# Editing an antibody against a Streptomyces transcriptional regulator

The surface this antibody covers is an exposed loop and the helix beside it, where a tryptophan and several leucines lie among positively charged arginines. It belongs to a transcriptional regulator from Streptomyces microflavus, and the sequence may be just one domain of that protein. Every structure here, and every rise or fall in binding, is a computed prediction with no measurement to confirm it.

Target: MTLQVATHRGPAEGVEAAHPRSARRVPATLAALAGPRHGTVSLPLHLAWSRLREFDLDQPRLQMSCYRLVLGEGMHDDLVEYLNRDLLVTMWPTLRTLISRDSRDVWEGAFDELALSARTAA

Starting antibody Fv: VH: EVQLLESGGGLEQPGGSLRLSCVVSGFTFSSYDMNWVRQAPGKGLEWVAIIHYDGSGKYHADSVKGRFTISRDDSKNTLFLQMNNLRAEDTAVYYCTTDATYTKDGGFDFWGQGTLVTVSS VL: DIVMTQSPLSLPVSPGEPASISCRSTQSLGPPPNLFLDWYLQKPGQSPQLLIYLDSNRFSGVPDRFSGSGSGTYFTLKISRVEAEDFGVYYCVQYMHPPMTFGQGTKLEIK

Computed backbone of the complex, before any changes:
Amino acid sequence: MTLQVATHRGPAEGVEAAHPRSARRVPATLAALAGPRHGTVSLPLHLAWSRLREFDLDQPRLQMSCYRLVLGEGMHDDLVEYLNRDLLVTMWPTLRTLISRDSRDVWEGAFDELALSARTAA
Amino acid sequence: EVQLLESGGGLEQPGGSLRLSCVVSGFTFSSYDMNWVRQAPGKGLEWVAIIHYDGSGKYHADSVKGRFTISRDDSKNTLFLQMNNLRAEDTAVYYCTTDATYTKDGGFDFWGQGTLVTVSS
Amino acid sequence: DIVMTQSPLSLPVSPGEPASISCRSTQSLGPPPNLFLDWYLQKPGQSPQLLIYLDSNRFSGVPDRFSGSGSGTYFTLKISRVEAEDFGVYYCVQYMHPPMTFGQGTKLEIK
């Protein structure tokens, strides 16, 4: 099952931001994303359903896979717990090609830093 | 020594029920996710179901959803598969397996010997 | 469901020769390189045993004559020199999305 990032646009979106979609919520700021930068991350079962649940963030392929799972399956609390702002910005040019178009548009629309990261690397 | 010992297979009529058991030893059962995987005679492997280590999540293949239920009893180190409304296509050897884990220091992947379920009128 | 298609279904080979088995998925199995693909061997009369995990990593105790690789939707298991103990049926399996799905198997058999 492929899950998409929620289409919420942050606190300033008014009434549409209150619509519950059973999808994840973007954080209020990227600074709230203070997850680990190094070492092994163990993802909970709702994020990693079978076999691979431990991700060594010091290995680029595992780091990318972890972030793809968290962005794809995570709710607000998961995003805050597992994602790191600096890592997310650095990986974004690749990550944006691995997640849904809707999710990509929501995140880039909410955060200028990610939109810039996508343009600069392109 | 890790052991996974399946039992409860046998001959049953279509529409009948069976309960498979898998008794585990040699590792901390409550720390591992578990699967059932089946293999029809002369055919390939087909995943049937997974149950997470804490019992919180269960997934079943569409071919058995609503008919089979995976469960576990950690106090008895036993994995179960309740099989209701059996069909001829359920005829297979059923394997109890750990859900494989991978780490830098090694991994964990164990399969039982299997138990045969035959469904025929 | 992600469908896994193996080729060939039967591969006759003499001991000492190389062998190559492929597996194709209907969806990408992860970021480049692919990570959510394992290989199993089922020897005659035995339960399956894990050979390769995460596309290209040899499981504990697996000889270095076995190697795995893949790109997107296409995966290959290679045996550099087939030995008598290598005969049996090889399966690929994906676990990126439920349900977990296996390929139909490749029987490696004596020529």

Binder residues are always marked heavy or light, and unmarked residues are the target's. Numbering runs sequentially along each chain, not by an antibody scheme. Each mutant is built on and compared with the template, the best design so far.

## Heavy Y59N, light P33N and light Y95L

Heavy Y59 lies against W49, and light P33 against R61. Light Y95 contacts R51 and makes a backbone hydrogen bond to W49.

Predicted affinity is lower, and the template stays. The mutant has no reliable pose, so its contacts are unknown. Removing two aromatic rings may leave the target loop with too little support.

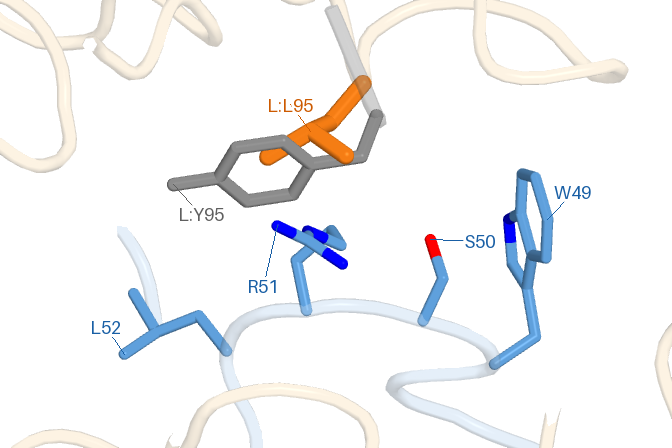
Light Y95L beside W49, S50, R51 and L52, with the old side chain in gray, the new one in orange and the target in blue. Throughout, dashed lines are the polar contacts of just the one model drawn; the text goes by what most predictions agree on, which may be fewer bonds.

## Heavy D33S, heavy Y102V and light V93L

Heavy D33 forms a salt bridge with R53. Heavy Y102 rests against R51 and hydrogen-bonds to it, while light V93 only grazes that arginine.

The result is a predicted loss, and the edits are dropped. No dependable pose emerges, but serine lacks aspartate's charge and valine lacks tyrosine's ring and hydroxyl, so both arginines probably lose a partner.

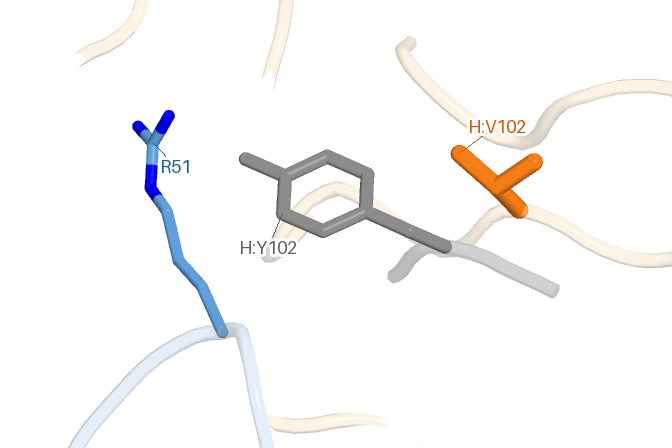
Heavy Y102V near R51, laid onto the template's pose.

## Heavy D99F and light L35I

Heavy D99, in CDR-H3, hydrogen-bonds to S50 and the R51 backbone and forms salt bridges with R51 and R53. Light L35 leans on R61.

This pair is predicted to weaken binding and is set aside. The mutant cannot be placed with confidence. Phenylalanine can replace none of the aspartate's polar bonds, making it a likelier culprit than the conservative isoleucine.

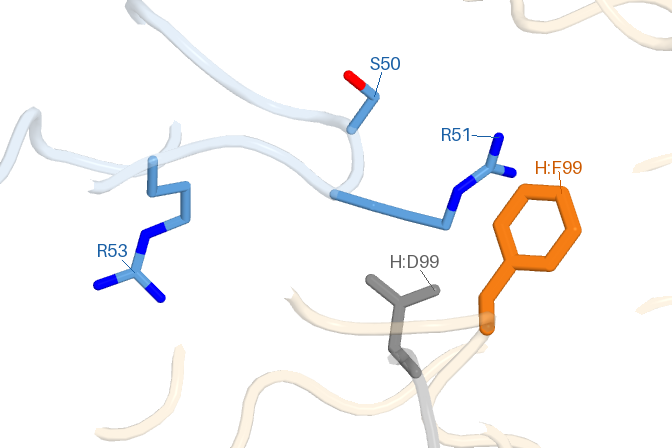
Heavy D99F with S50, R51 and R53.

## Light F36W and light V93Q

Light F36, in CDR-L1, sits against L69 on the helix. Light V93 is at the fringe of R51.

The modelled interface deteriorates, leaving the template unchanged. With the pose uncertain, the reason is a guess: tryptophan may be too bulky, or glutamine may disturb the surroundings of R51.

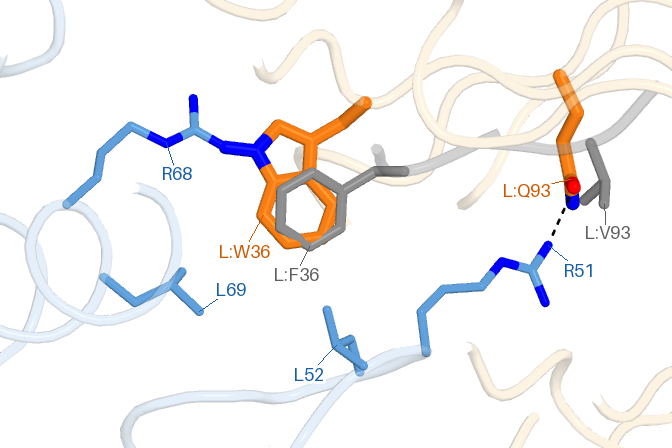
Light F36W and light V93Q among R51, L52, R68 and L69.

## Light N34F and light H97Y

Light N34 has no consistent contact with the target, and light H97, in CDR-L3, just brushes W49.

Together the edits bring a predicted gain, and the mutant becomes the template. Light Y97 lies against E73, light F34 grazes R61, and the unedited light M96 picks up L69. The larger rings seem to extend the light chain's hold along the helix, though their contributions cannot be separated.

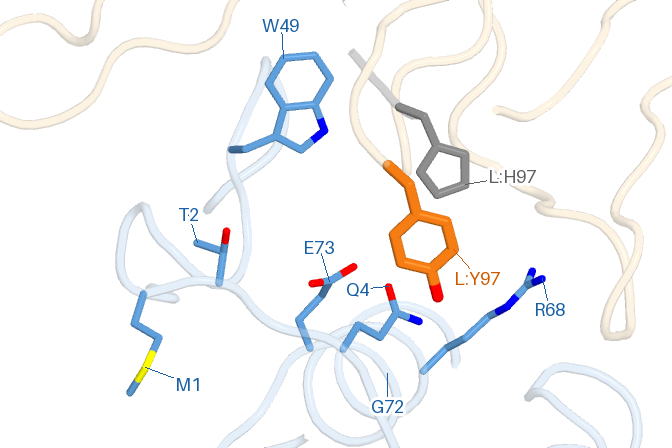
Light H97Y with nearby target residues, including W49, R68, G72 and E73.

## Light F34P, light L35F and light F36L

These three neighbours face the helix. Light F34 skims R61, light L35 contacts R61 and L62, and light F36 now nestles among L52, S65 and L69.

Predicted affinity is far lower, and none of the edits is kept. There is no trustworthy pose. Proline restricts the backbone while the other two edits redistribute bulk, which could spoil the fit of CDR-L1.

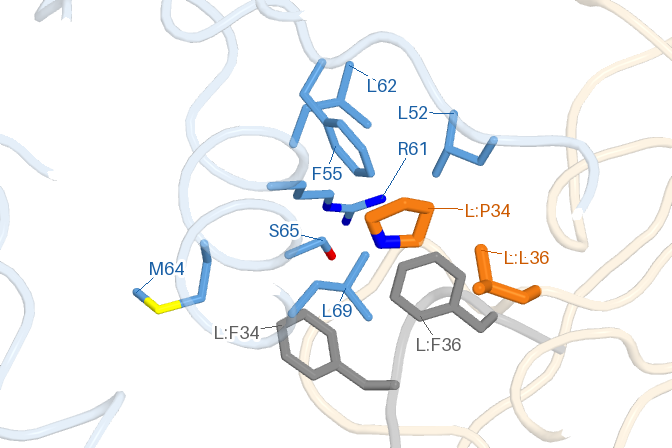
Light F36L and light F34P near L52, F55, R61, L62, S65 and L69.

## Light L29V and light L54T

Light L29 makes no lasting target contact. Light L54, in CDR-L2, presses against L52.

The modelled interface improves, and both edits enter the template. Light V29 still has no steady contact, and light T54 only brushes L52. The contacts do not explain the gain, although a smaller side chain might give L52 more room.

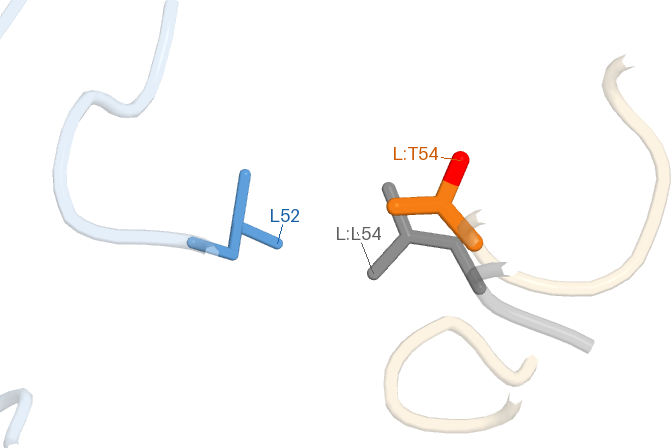
Light L54T next to L52.

## Heavy Y53W, heavy T103S and light Y95F

Neither heavy Y53 nor heavy T103 touches the target consistently. Light Y95 lies along S50 and R51, with its backbone bonded to W49.

These edits are predicted to strengthen binding, and all three are carried forward. Heavy W53 reaches L45, light F95 keeps the tyrosine's contacts and adds L52, and heavy S103 has no steady partner.

Extra hydrophobic contact with the two leucines may be the reason. The gain comes even though heavy D99 loses its R53 salt bridge and its packing against R51, and light F34 loses a backbone hydrogen bond to R61.

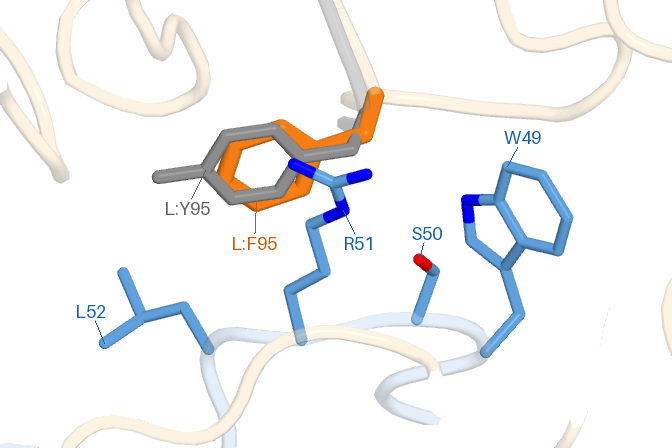
Light Y95F alongside W49, S50, R51 and L52.

## Heavy D33N, light F36W and light P98Y

Heavy D33 pairs with the charge of R53. Light F36 is surrounded by L52, F55, S65 and L69, and light P98 rests on W49.

A large predicted loss follows, so the template stands. No convincing pose is found. The mutant removes a charge and puts bigger rings into two apparently snug spaces, and any of these changes could be responsible.

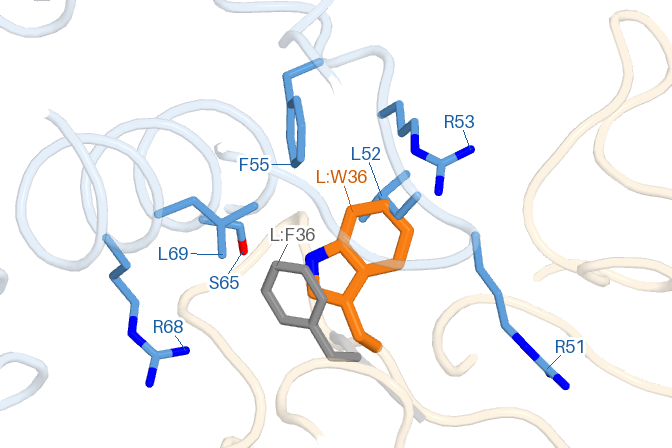
Light F36W laid onto the template's pose, among residues including L52, F55, S65 and L69.

## Heavy A100P and light Y97H

Heavy A100 sits against R51, and light Y97 against E73. The second edit restores the starting histidine.

Predicted affinity is lower, and the pair is discarded. Heavy P100 still contacts R51, but light H97 only skims W49 and E73. Light P32 loses its backbone hydrogen bond to R68, and light F34 loses L98.

Heavy D99 regains its lost contacts and heavy I50 meets S50, apparently without making up the difference. This fits tyrosine helping at light 97, though the proline may share the blame.

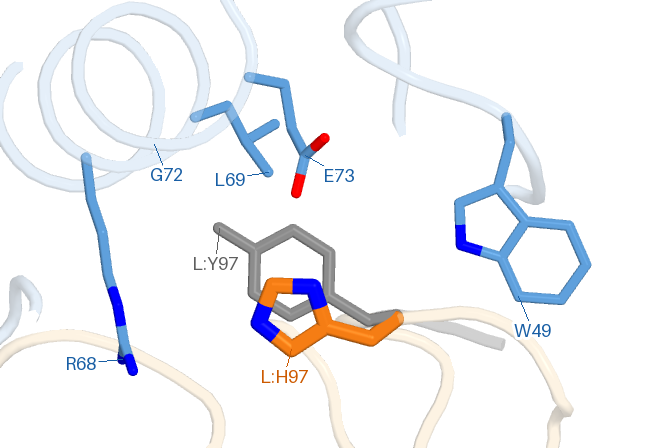
Light Y97H near W49, R68, L69, G72 and E73.

## Heavy D99T and light F95L

Heavy D99 hydrogen-bonds to S50 and the R51 backbone and forms a salt bridge with R51. Light F95 contacts S50, R51 and L52 and bonds to W49 through its backbone.

The modelled interface deteriorates sharply, and the template is retained. The pose is unresolved, but R51 would lose both a countercharge and an aromatic neighbour, which plausibly undermines the centre of the site.

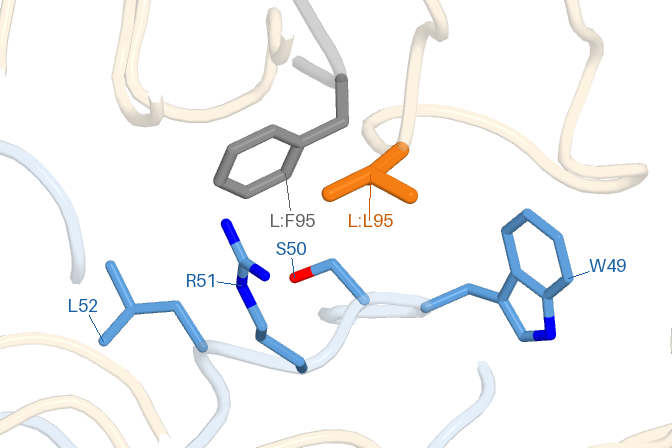
Light F95L with W49, S50, R51 and L52.

## Heavy D105K and light T54L

Heavy D105 has no regular target contact. Light T54, which rests against L52 in this template, returns to leucine.

The combination is predicted to weaken binding and is not adopted. Heavy K105 finds no partner, and light L54 still contacts L52. Heavy D99 regains packing on R51, but light F95 loses L52, light F34 loses L98, and light P32 loses its bond to R68.

Leucine may displace L52 from the light F95 ring. Added positive charge may also be unwelcome near an arginine-rich surface.

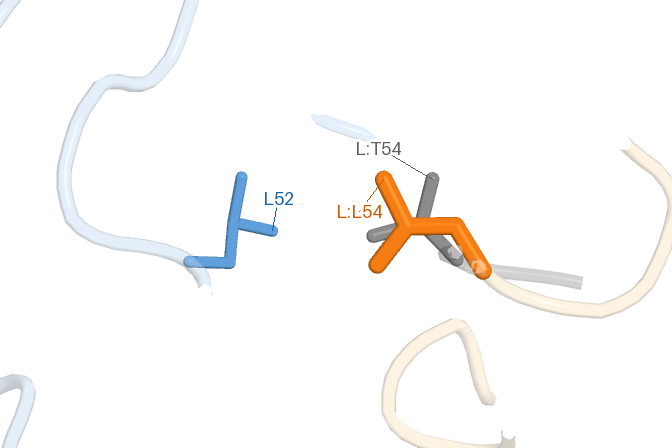
Light T54L beside L52.

## Heavy W53Y, light F34N and light T54L

All three edits restore starting residues. Heavy W53 covers L45, light F34 contacts R61 and L98, and light T54 touches L52.

The outcome is a predicted loss, so the template holds. The pose shifts: heavy Y53 only grazes L45, light N34 keeps just a backbone hydrogen bond to R61, and light L54 stays on L52. Light S28 replaces light P32 in bonding to R68, and heavy D99 again packs against R51.

Reduced hydrophobic contact is a likely cause. Light F95 once more loses L52, as in the previous mutant with light L54.

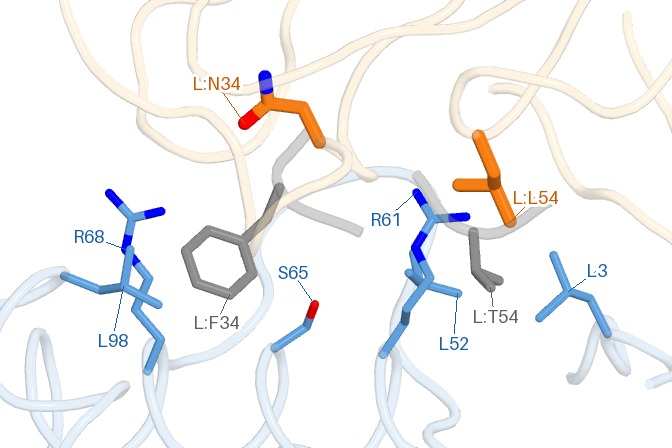
Light F34N and light T54L with residues including L52, R61, S65, R68 and L98.

## Light P32N and light P98Y

Light P32 makes a backbone hydrogen bond to R68, and light P98 lies against W49.

Predicted affinity is much lower, and neither edit is kept. No reliable pose is available to inspect. Prolines stiffen loops, so replacing them may loosen both CDR-L1 and CDR-L3, and tyrosine may also crowd W49.

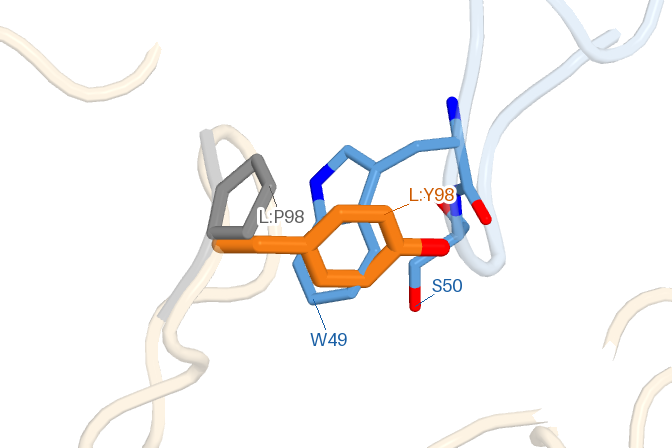
Light P98Y near W49 and S50, laid onto the template's pose.

## Heavy Y59I, heavy Y102E and light F36D

Heavy Y59 flanks W49, heavy Y102 lies against R51 and L52, and light F36 fills the space among L52, F55, S65 and L69.

This mutant is predicted to weaken binding greatly and is rejected. Its placement is uncertain. Acids might seem suited to so many arginines, but these two replace rings that touch leucines, where burying a charge is probably costly.

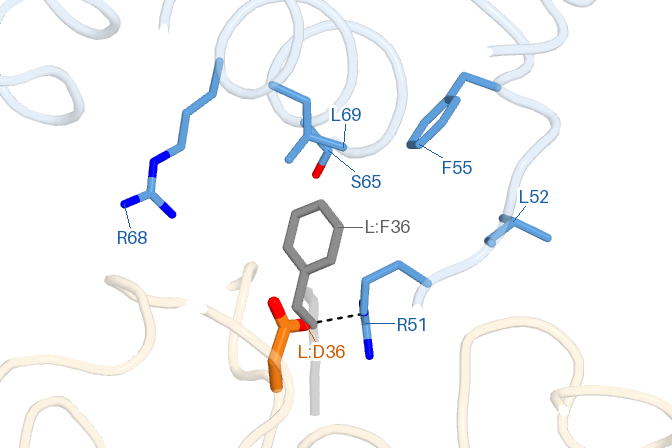
Light F36D among R51, L52, F55, S65, R68 and L69.

## Light F36L, light F95K and light Y97H

Light F36 contacts L52, F55, S65 and L69. Light F95 runs along the loop from W49 to L52, and light Y97 meets E73.

The predicted loss is large, and the template remains. No pose is dependable. Lysine would put a positive charge beside R51, while the other edits shrink side chains facing the helix, so several costs may add up.

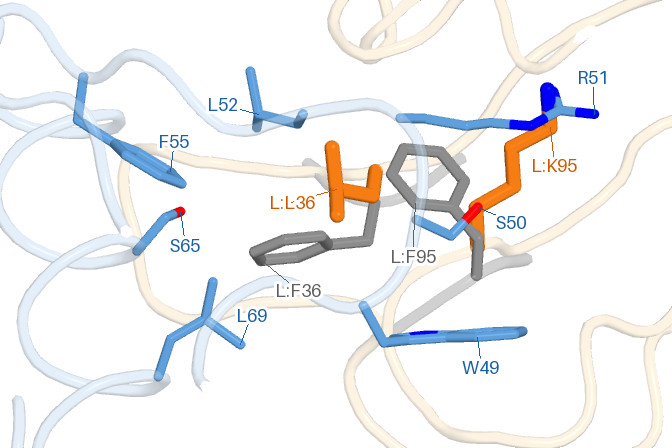
Light F36L and light F95K laid onto the template's pose, near W49, S50, R51, L52, F55, S65 and L69.

## The resulting design

The best design is the template formed by heavy Y53W, heavy T103S and light Y95F, which also carries light L29V, light N34F, light L54T and light H97Y. Its predicted affinity is far higher than the starting antibody's, and confidence in its modelled interface is moderate.

Final Fv: VH: EVQLLESGGGLEQPGGSLRLSCVVSGFTFSSYDMNWVRQAPGKGLEWVAIIHWDGSGKYHADSVKGRFTISRDDSKNTLFLQMNNLRAEDTAVYYCTTDATYSKDGGFDFWGQGTLVTVSS VL: DIVMTQSPLSLPVSPGEPASISCRSTQSVGPPPFLFLDWYLQKPGQSPQLLIYTDSNRFSGVPDRFSGSGSGTYFTLKISRVEAEDFGVYYCVQFMYPPMTFGQGTKLEIK

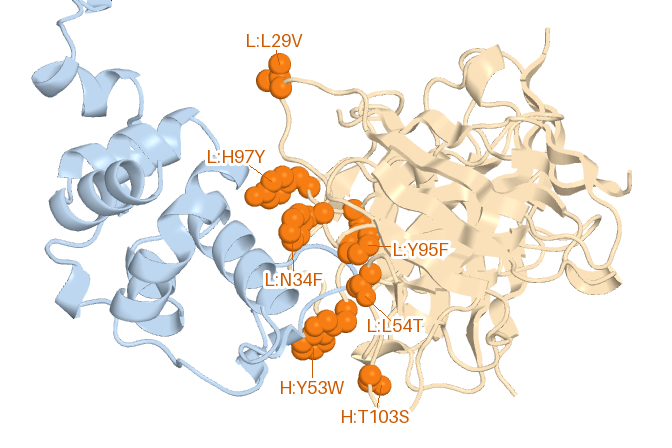
The whole final complex, with the target in pale blue, the binder in pale orange and side chains that differ from the start as orange spheres.

## What this target wants from a binder

Every mutant combines edits, so preferences at single positions are inferences. The predictions favor enclosing the loop around W49 and R51. R51 takes negative charges from heavy D99 and light D38, with aromatic walls from heavy Y102, light Y40 and light F95. W49 takes hydrophobic cover from heavy W47, heavy I50, heavy Y59, light P98 and light M100. Nearby, heavy D33 pairs with R53 and light D55 with R61.

Around that core, the predictions favor well-sized rings: phenylalanine at light 36 between loop and helix, phenylalanine at light 34 against R61 and L98, tyrosine at light 97 against E73, and tryptophan at heavy 53 over L45. Beside L52, the small threonine at light 54 appears preferable to leucine.

The predictions argue against removing the acids at heavy 33 and heavy 99, dropping the ring at light 95, resizing light F36, replacing the light-chain prolines at the interface, or putting charges where rings meet the target's leucines.